A pocket lined with arginine, lysine and histidine poses an awkward chemical problem: a binder has to displace water from charged and polar groups, then give them suitable new partners. The site here, on a bacterial phosphohistidine phosphatase, was such a pocket, bordered by aspartates and proline-containing loops.

Target sequence: MDSGRILLMRHAEKPADPTDPNLSPAGKQRAAQLANYIPSVFGKPDFLFASAISKRSRRPLETLEPLSTAIGVAIDTDFADQDYSALAHELWSNAKYNGKLIVICWHHGNIPSLADALRAKAGDYPDPWNPLVFNLILQFDIAQGASTVTQVTEPF

Starting 92-residue minibinder: QSNLPPTPEQKELKAILEKDLAKLQAKLKKKGKPISPKMVEMMIDHLAENRGVSIKTAAIIADMYFEDVAPEDFAEMMKIIVKALKKVGGLQ

This is the structural model for those sequences.
Amino acid sequence: MDSGRILLMRHAEKPADPTDPNLSPAGKQRAAQLANYIPSVFGKPDFLFASAISKRSRRPLETLEPLSTAIGVAIDTDFADQDYSALAHELWSNAKYNGKLIVICWHHGNIPSLADALRAKAGDYPDPWNPLVFNLILQFDIAQGASTVTQVTEPF
Amino acid sequence: QSNLPPTPEQKELKAILEKDLAKLQAKLKKKGKPISPKMVEMMIDHLAENRGVSIKTAAIIADMYFEDVAPEDFAEMMKIIVKALKKVGGLQ
């Protein structure tokens, strides 16, 4: 993509039980609110990406499911958490993303690395991402292969 | 309180965890599954600020920082944490 917008965020809240790979009730509520918030503020996403399902986490997928249903856009889960460079390469190299709105839901441990691969500058994002933060969106505005990053706080 | 100087037990716990988790970090890096050194440091500080924890509480804390680690690697991390807590008398 040579132009467009990427919204990069962590998955919604998780339960205290470390063996539960799903969203908590609070996380499910956040996911439901995102389904209305994102189209209202940014417009209808053209593409949705969630970090691939693992044995310990389905939460990136579950965070985007209400949005996916609301807008009729499938969630791409082909990239694992550690494949952030491959996802960034796909987005940079493929013209089908030109002028598009893309949502990416990821795990906080690799959001800094993914943001770098999406050409954010130092200081554009928290590094490390605070493990208690679930309401932050990194908005990438892309023009001529360059990224300008704005931090947007969800009002919920 | 977070502003108080660390106790000898808290200092010993940090030292053990820093050493033994560094071995796990190196092992995971060789497997192509690296974990963030900054996240390890934050987890160690969080564990060390507690004056005695249960195994359940320690697992909750570890999961806050390492939510997308394979179950076998998370289990190894927990073995390291529990062993260190037992050594310093910090396990409830």
């Amino acid at each position: 993509m040579d132009s467009g917008r990427i919204l990069l965020m962590r998955h919604a809240e998780k339960p205290a039980d470390p063996t539960d790979p799903n969203l908590s009730p609070a996380g499910k509520q956040r996911a439901a609110q995102l389904a209305n918030y994102i189209p209202s503020v940014f417009g209808k996403p053209d593409f949705l990406f969630a970090s691939a399902i693992s044995k310990r986490s389905r939460r990136p997928l579950e965070t985007l499911e209400p949005l996916s249903t609301a807008i009729g856009v499938a969630i791409d889960t082909d990239f694992a958490d550690q494949d952030y460079s491959a996802l960034a390469h796909e987005l940079w190299s493929n013209a089908k993303y030109n002028g598009k709105l893309i949502v990416i839901c990821w795990h906080h441990g690799n959001i800094p690395s993914l943001a770098d691969a999406l050409r954010a500058k130092a200081g554009d994002y928290p590094d490390p991402w605070n493990p208690l933060v679930f309401n932050l969106i990194l908005q990438f505005d892309i023009a001529q292969g360059a990224s300008t990053v704005t931090q947007v706080t969800e009002p919920f | 309180q977070s502003n108080l100087p660390p106790t000898p037990e808290q200092k010993e716990l940090k030292a053990i965890l820093e050493k033994d988790l560094a071995k796990l970090q190196a092992k995971l890096k060789k497997k192509g599954k690296p974990i963030s050194p900054k996240m390890v440091e934050m987890m160690i500080d969080h564990l060390a600020e507690n004056r005695g924890v249960s195994i359940k509480t320690a697992a909750i804390i570890a999961d806050m920082y390492f939510e997308d680690v394979a179950p076998e690697d998370f289990a190894e991390m927990m073995k390291i944490i529990v062993k260190a807590l037992k050594k310093v008398g910090g396990l409830q």

The binder began with its loop residue Glu67 salt-bridged to the target's Arg10 and Lys14, while the flanking helices covered the rim. All structures and effects were calculated, with none measured in the lab. Each candidate carried changes to the binder and was compared with the running best, initially the starting design.

## Candidate 1

Lys33→Phe, Asp63→Asn and Asp68→Ala together were predicted to bind far worse. Asp63, in helix 3, had formed salt bridges with the target's Lys14 and Arg56. In the loops, Asp68 had hydrogen-bonded to target Ser54, and Lys33 had only grazed target Gln82. The candidate could not be placed reliably, and no single change could be blamed.

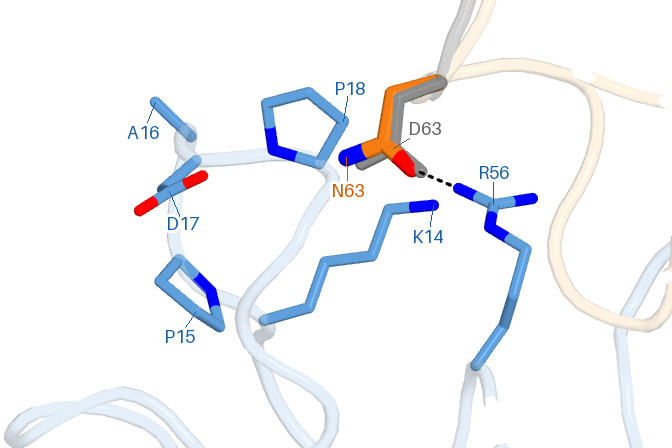
Asp63→Asn near target Lys14, Pro18 and Arg56, with the old side chain gray, the new one orange and target residues blue. In every panel, a dashed line is a polar contact in that particular model; the discussion ignores those that don't recur across predictions.

## Candidate 2

Predicted affinity fell with Lys38→Met, Ala59→Glu and Phe74→Leu. These removed helix 2's charge pairing with target Asp127, put an acid on helix 3 near target Pro18, and took away helix 4's ring against target Arg56. Any could have mattered, and the binding mode was uncertain.

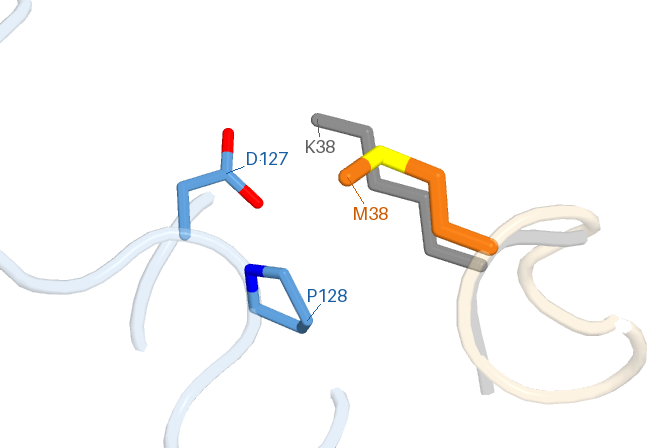
Lys38→Met beside target Asp127 and Pro128.

## Candidate 3

The loop changes Glu67→Tyr, Asp68→Glu and Ala70→Glu were predicted to be very harmful, and gave no dependable model of the complex. Besides its salt bridges, Glu67 had hydrogen-bonded to the target's His11 and His107. A bulky neutral ring seemed a poor substitute, though lengthening residue 68 or adding an acid near target Arg56 may also have contributed.

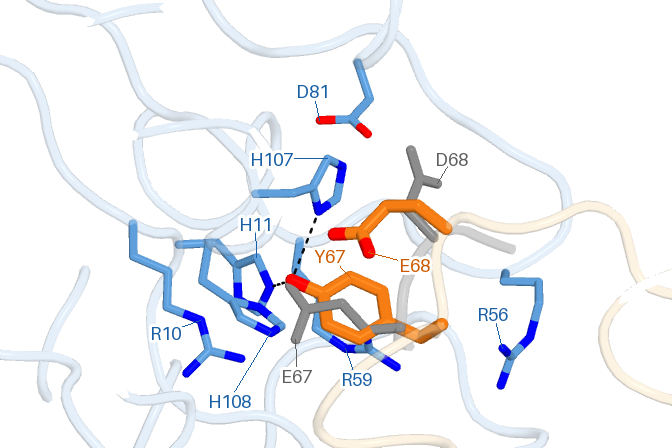
Glu67→Tyr and Asp68→Glu among target Arg10, His11, Arg56, Asp81 and His107.

## Candidate 4

Asp63→Ser alone was predicted to bind far worse. The candidate's placement was unreliable, but a short, neutral serine presumably could not replace a carboxylate fitted between the target's Lys14 and Arg56.

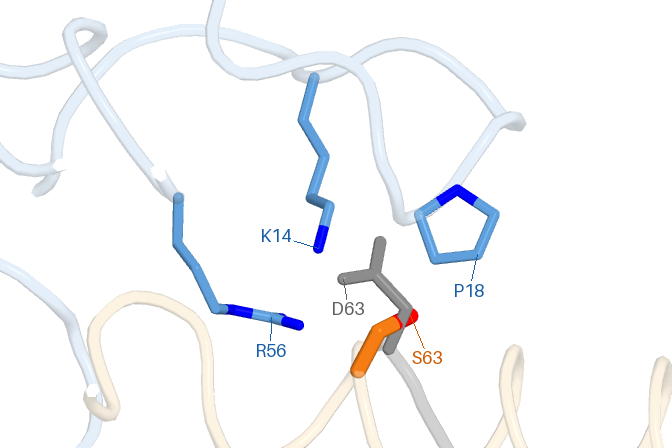
Asp63→Ser with target Lys14, Pro18 and Arg56.

## Candidate 5

With Asp63→Glu, predicted affinity dropped steeply, again without a trustworthy complex. Glutamate kept the charge and added one methylene, suggesting that reach mattered as well as charge beside target Lys14 and Arg56.

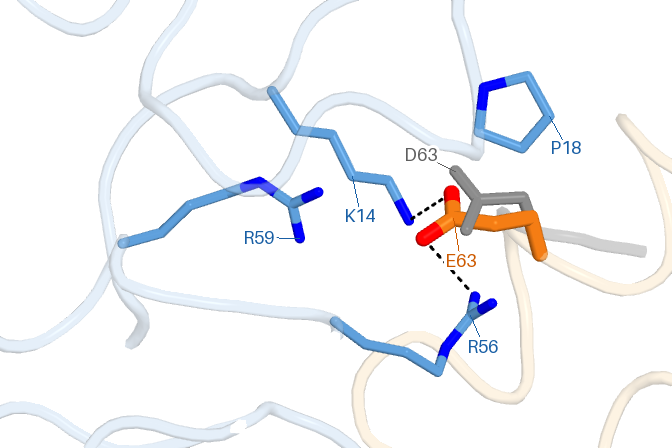
Asp63→Glu near target Lys14, Pro18, Arg56 and Arg59.

## Candidate 6

Gly32→Thr was predicted to be very harmful. This loop glycine had merely brushed target Gln82, and the candidate had no well-defined placement, so contacts offered no explanation. The loop may have needed a backbone conformation that a branched residue disfavors.

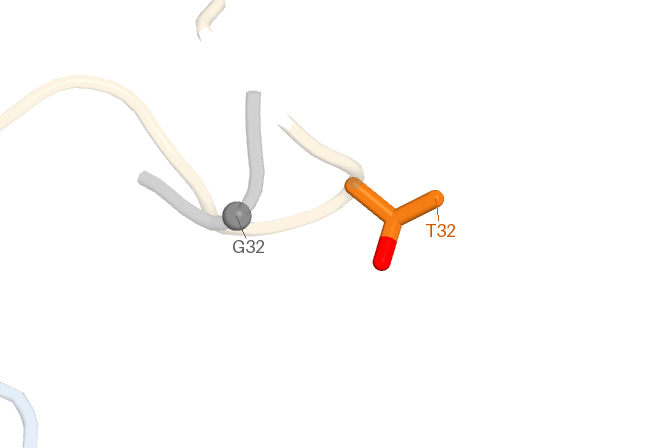
Gly32→Thr laid onto the earlier design's pose, with no target residue close enough to draw.

## Candidate 7

Pro71→Phe was predicted to bind better and became the running best. Both residues, in helix 4, rested against the target's Lys55 and Arg56. The larger ring plausibly covered more of those long side chains, and aromatic faces suit cationic groups. The gain came even though binder Glu67 lost its hydrogen bond to target His107.

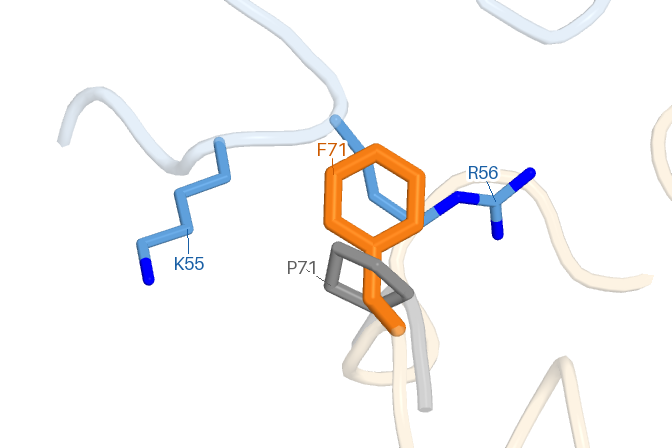
Pro71→Phe beside target Lys55 and Arg56.

## Candidate 8

Combining Met39→Pro, Tyr65→Phe and Phe74→Leu sharply lowered predicted affinity and left the complex uncertain. Met39 had lain against the target's His108, Pro128 and Pro131, Tyr65 against Pro131, and Phe74 against Arg56. Proline may have distorted helix 2, but its effect could not be separated from the others.

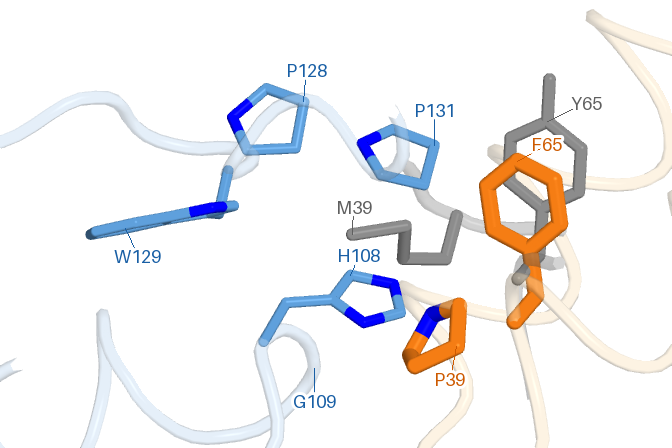
Met39→Pro and Tyr65→Phe near target His108, Pro128 and Pro131.

## Candidate 9

Gly52→Asn, Lys56→Glu and Asp68→Asn were predicted to bind far better, and all were carried forward. Binder positions 52, in a loop, and 56, in helix 3, made no consistent target contact before or after. Asp68 had sat close to the like-charged target Asp81, whereas Asn68 hydrogen-bonded to it and kept the bond to target Ser54. Binder Glu67 also regained its bond to target His107. Relief of repulsion was a plausible cause, though this candidate did not isolate it.

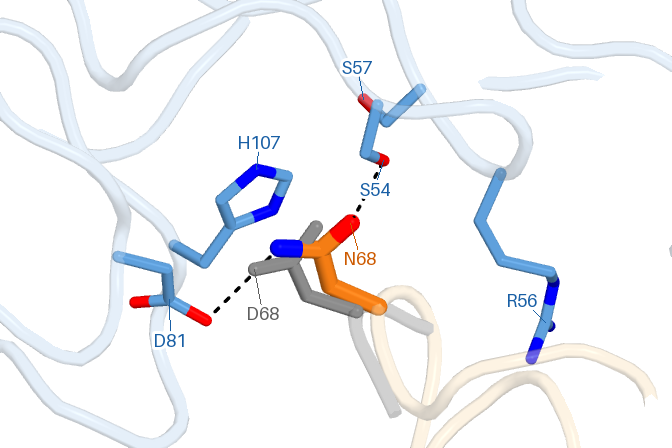
Asp68→Asn among target Ser54, Asp81 and His107.

## Candidate 10

Predicted affinity fell a long way with the loop changes Phe66→Tyr, Glu67→Asn and Val69→Glu. All had been positions with backbone hydrogen bonds to target Arg56, and asparagine lacked the charge and reach Glu67 had used for target Arg10 and Lys14. No credible complex emerged to distinguish the effects.

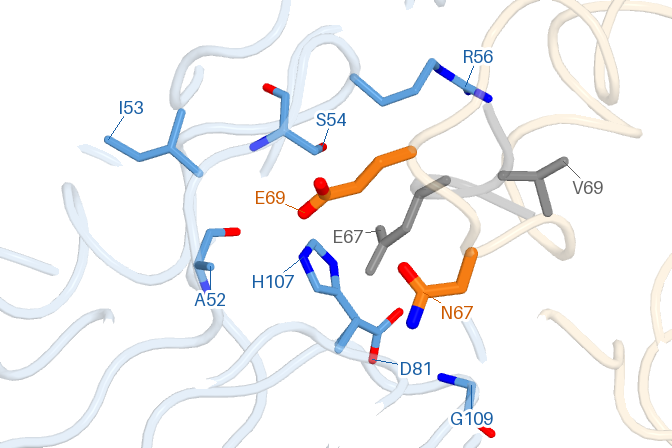
Glu67→Asn and Val69→Glu laid onto the earlier design's pose, near target Ser54, Arg56, Asp81 and His107.

## Candidate 11

Met64→Leu, in helix 3, was predicted to be very harmful. Leucine still touched target Leu132 and also reached Pro131, but the backbone hydrogen bond to target His108 shifted from binder residue 64 to 65. Binder Lys38 lost its salt bridge to target Asp127, and binder Met39 left target Pro128. The branched side chain may have nudged helix 2 out of position.

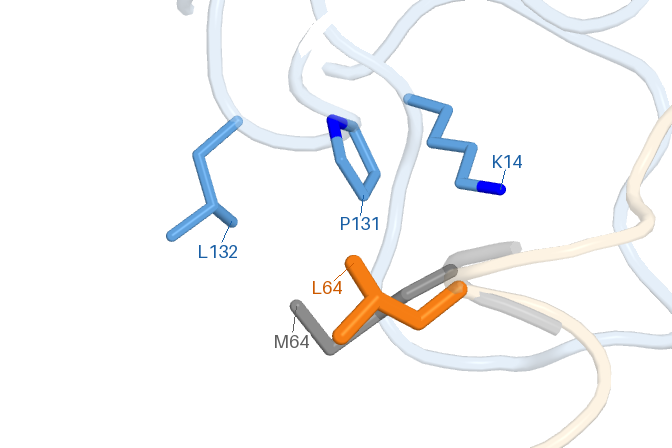
Met64→Leu near target Lys14, Pro131 and Leu132.

## Candidate 12

Predicted affinity rose with Met42→Ala, which joined the running best. Methionine in helix 2 had leaned on target Pro128, which alanine hardly reached, but binder Met64 now touched target Pro131. Removing bulk perhaps let neighboring residues settle more closely.

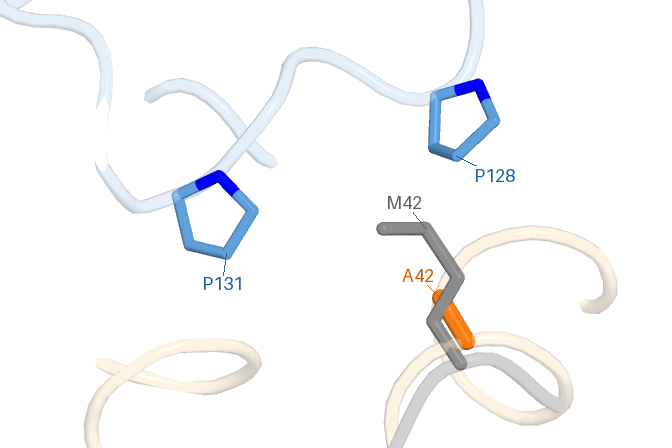
Met42→Ala beside target Pro128 and Pro131.

## Candidate 13

Asn68→Lys was predicted to bind far worse. Lysine kept the hydrogen bond to target Ser54, but lay against target Asp81 without a hydrogen bond or salt bridge. Binder Phe74 also lost contact with target Arg56. Opposite charge was apparently no substitute for a compact side chain that fitted.

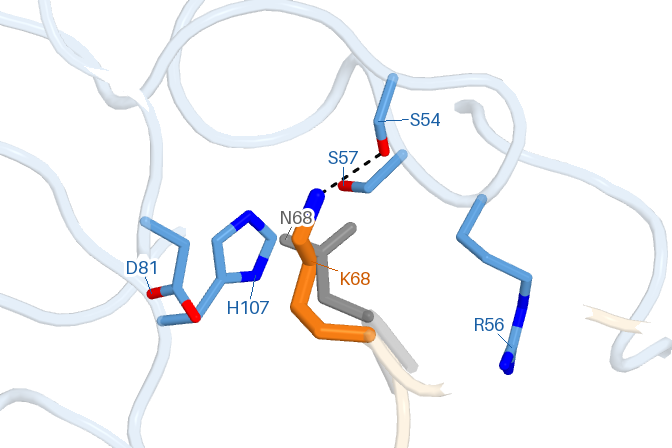
Asn68→Lys among target Ser54, Asp81 and His107.

## Candidate 14

Lys33→Leu, Lys38→Ile and Asp63→Glu brought a large fall in predicted affinity. Leu33 made fuller contact with target Gln82, while Ile38 still touched target Asp127 but could not form a salt bridge. Glu63 kept aspartate's partners, yet binder Phe66 and Glu67 lost their backbone bonds to target Arg56. The blame could not be apportioned.

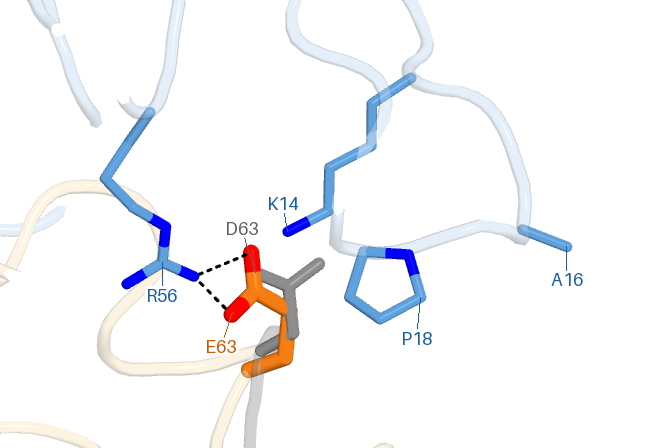
Asp63→Glu with target Lys14, Ala16, Pro18 and Arg56.

## Candidate 15

Phe74→Arg was predicted to be very harmful. A helix 4 ring that had covered the target's Pro18 and Arg56 became a positive charge next to that arginine. Repulsion and lost packing probably both counted, and binder Phe66's backbone bond to target Arg56 disappeared too.

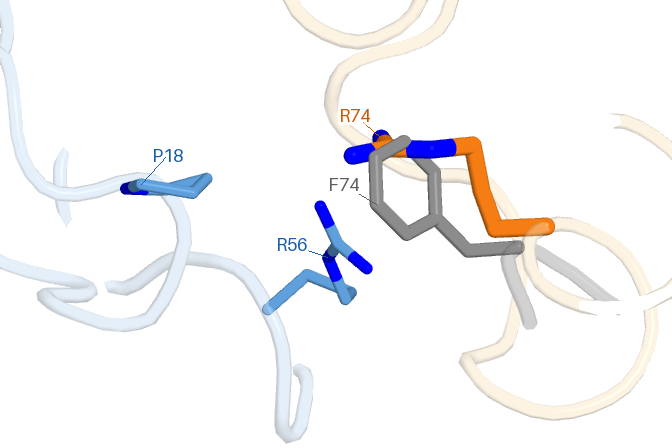
Phe74→Arg beside target Pro18 and Arg56.

## Candidate 16

The reversion Asn68→Asp was predicted to bind far worse. The hydrogen bond to target Asp81 gave way to neighboring negative charges, and binder Glu67 lost its hydrogen bonds to target Arg56 and His107. This single change supported Asn68 as a contributor to the gain in candidate 9.

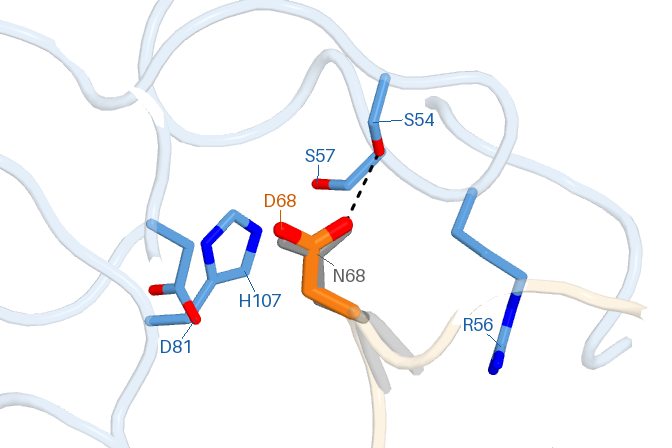
Asn68→Asp among target Ser54, Arg56, Asp81 and His107.

## Candidate 17

Asp63→Glu, now tried alone in the improved design, lowered predicted affinity. The salt bridges to target Lys14 and Arg56 survived, but binder Phe66 and Glu67 lost their backbone bonds to that arginine. The longer acid seemed to keep its own partners at the loop's expense.

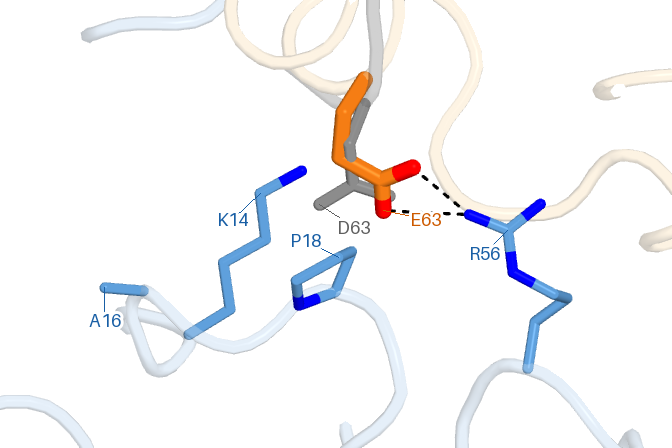
Asp63→Glu near target Lys14, Ala16, Pro18 and Arg56.

## Candidate 18

With Tyr65→Arg in helix 3, the design was predicted to bind far worse. Arginine still touched target Pro131, but binder Glu67 no longer nestled against target His107, and binder Phe74 left target Arg56. A flat ring probably suited the proline better than a flexible cation did.

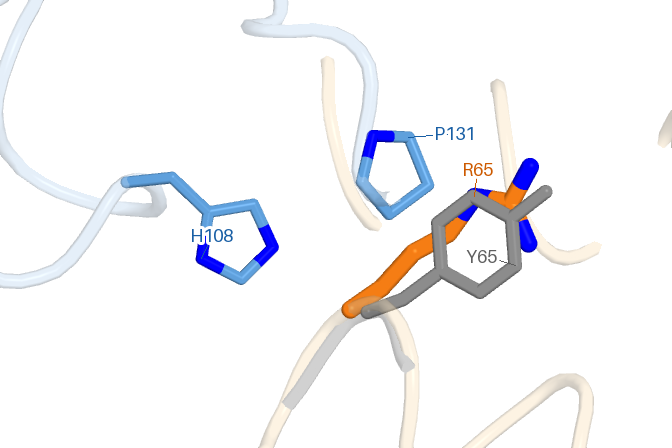
Tyr65→Arg near target His108 and Pro131.

## What this target wants

Candidate 12 was the best overall, carrying Met42→Ala, Gly52→Asn, Lys56→Glu, Asp68→Asn and Pro71→Phe. It was predicted to bind far better than the starting design, with a confidently modelled interface.

Final sequence: QSNLPPTPEQKELKAILEKDLAKLQAKLKKKGKPISPKMVEAMIDHLAENRNVSIETAAIIADMYFENVAFEDFAEMMKIIVKALKKVGGLQ

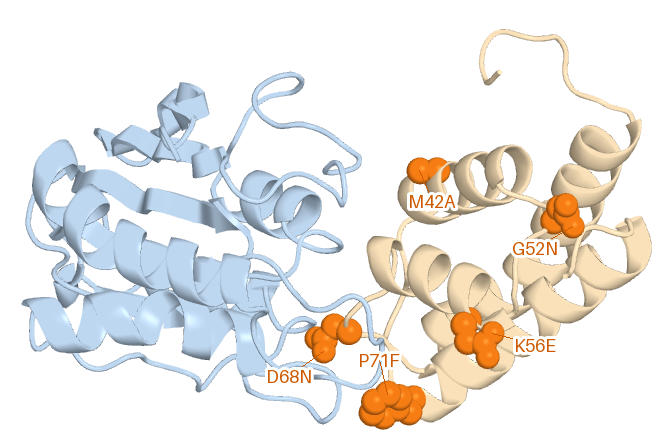
The final complex, with the target pale blue, the binder pale orange and side chains that differ from the start as orange spheres.

The predictions favored precisely placed acids at the center: binder Asp63 between target Lys14 and Arg56, and binder Glu67 reaching target Arg10, Lys14 and the pocket's histidines, although Glu67 was never changed alone. Binder position 68 was best as a small neutral amide, bonding to target Ser54 and Asp81, while the surrounding loop backbone held target Arg56.

Around the rim, they favored aromatic rings at binder positions 71 and 74 against target Arg56, and at 65 against target Pro131. Flexible Met64 suited the target's Pro131 and Leu132, with a small residue at binder position 42. Binder Lys38 paired with target Asp127 and Met39 covered target His108 and Pro128, though neither was tested singly.

The changes to avoid, by these predictions, were a longer or neutral residue at binder position 63, either charge at 68, arginine at 65 or 74, leucine at 64 and threonine in place of Gly32.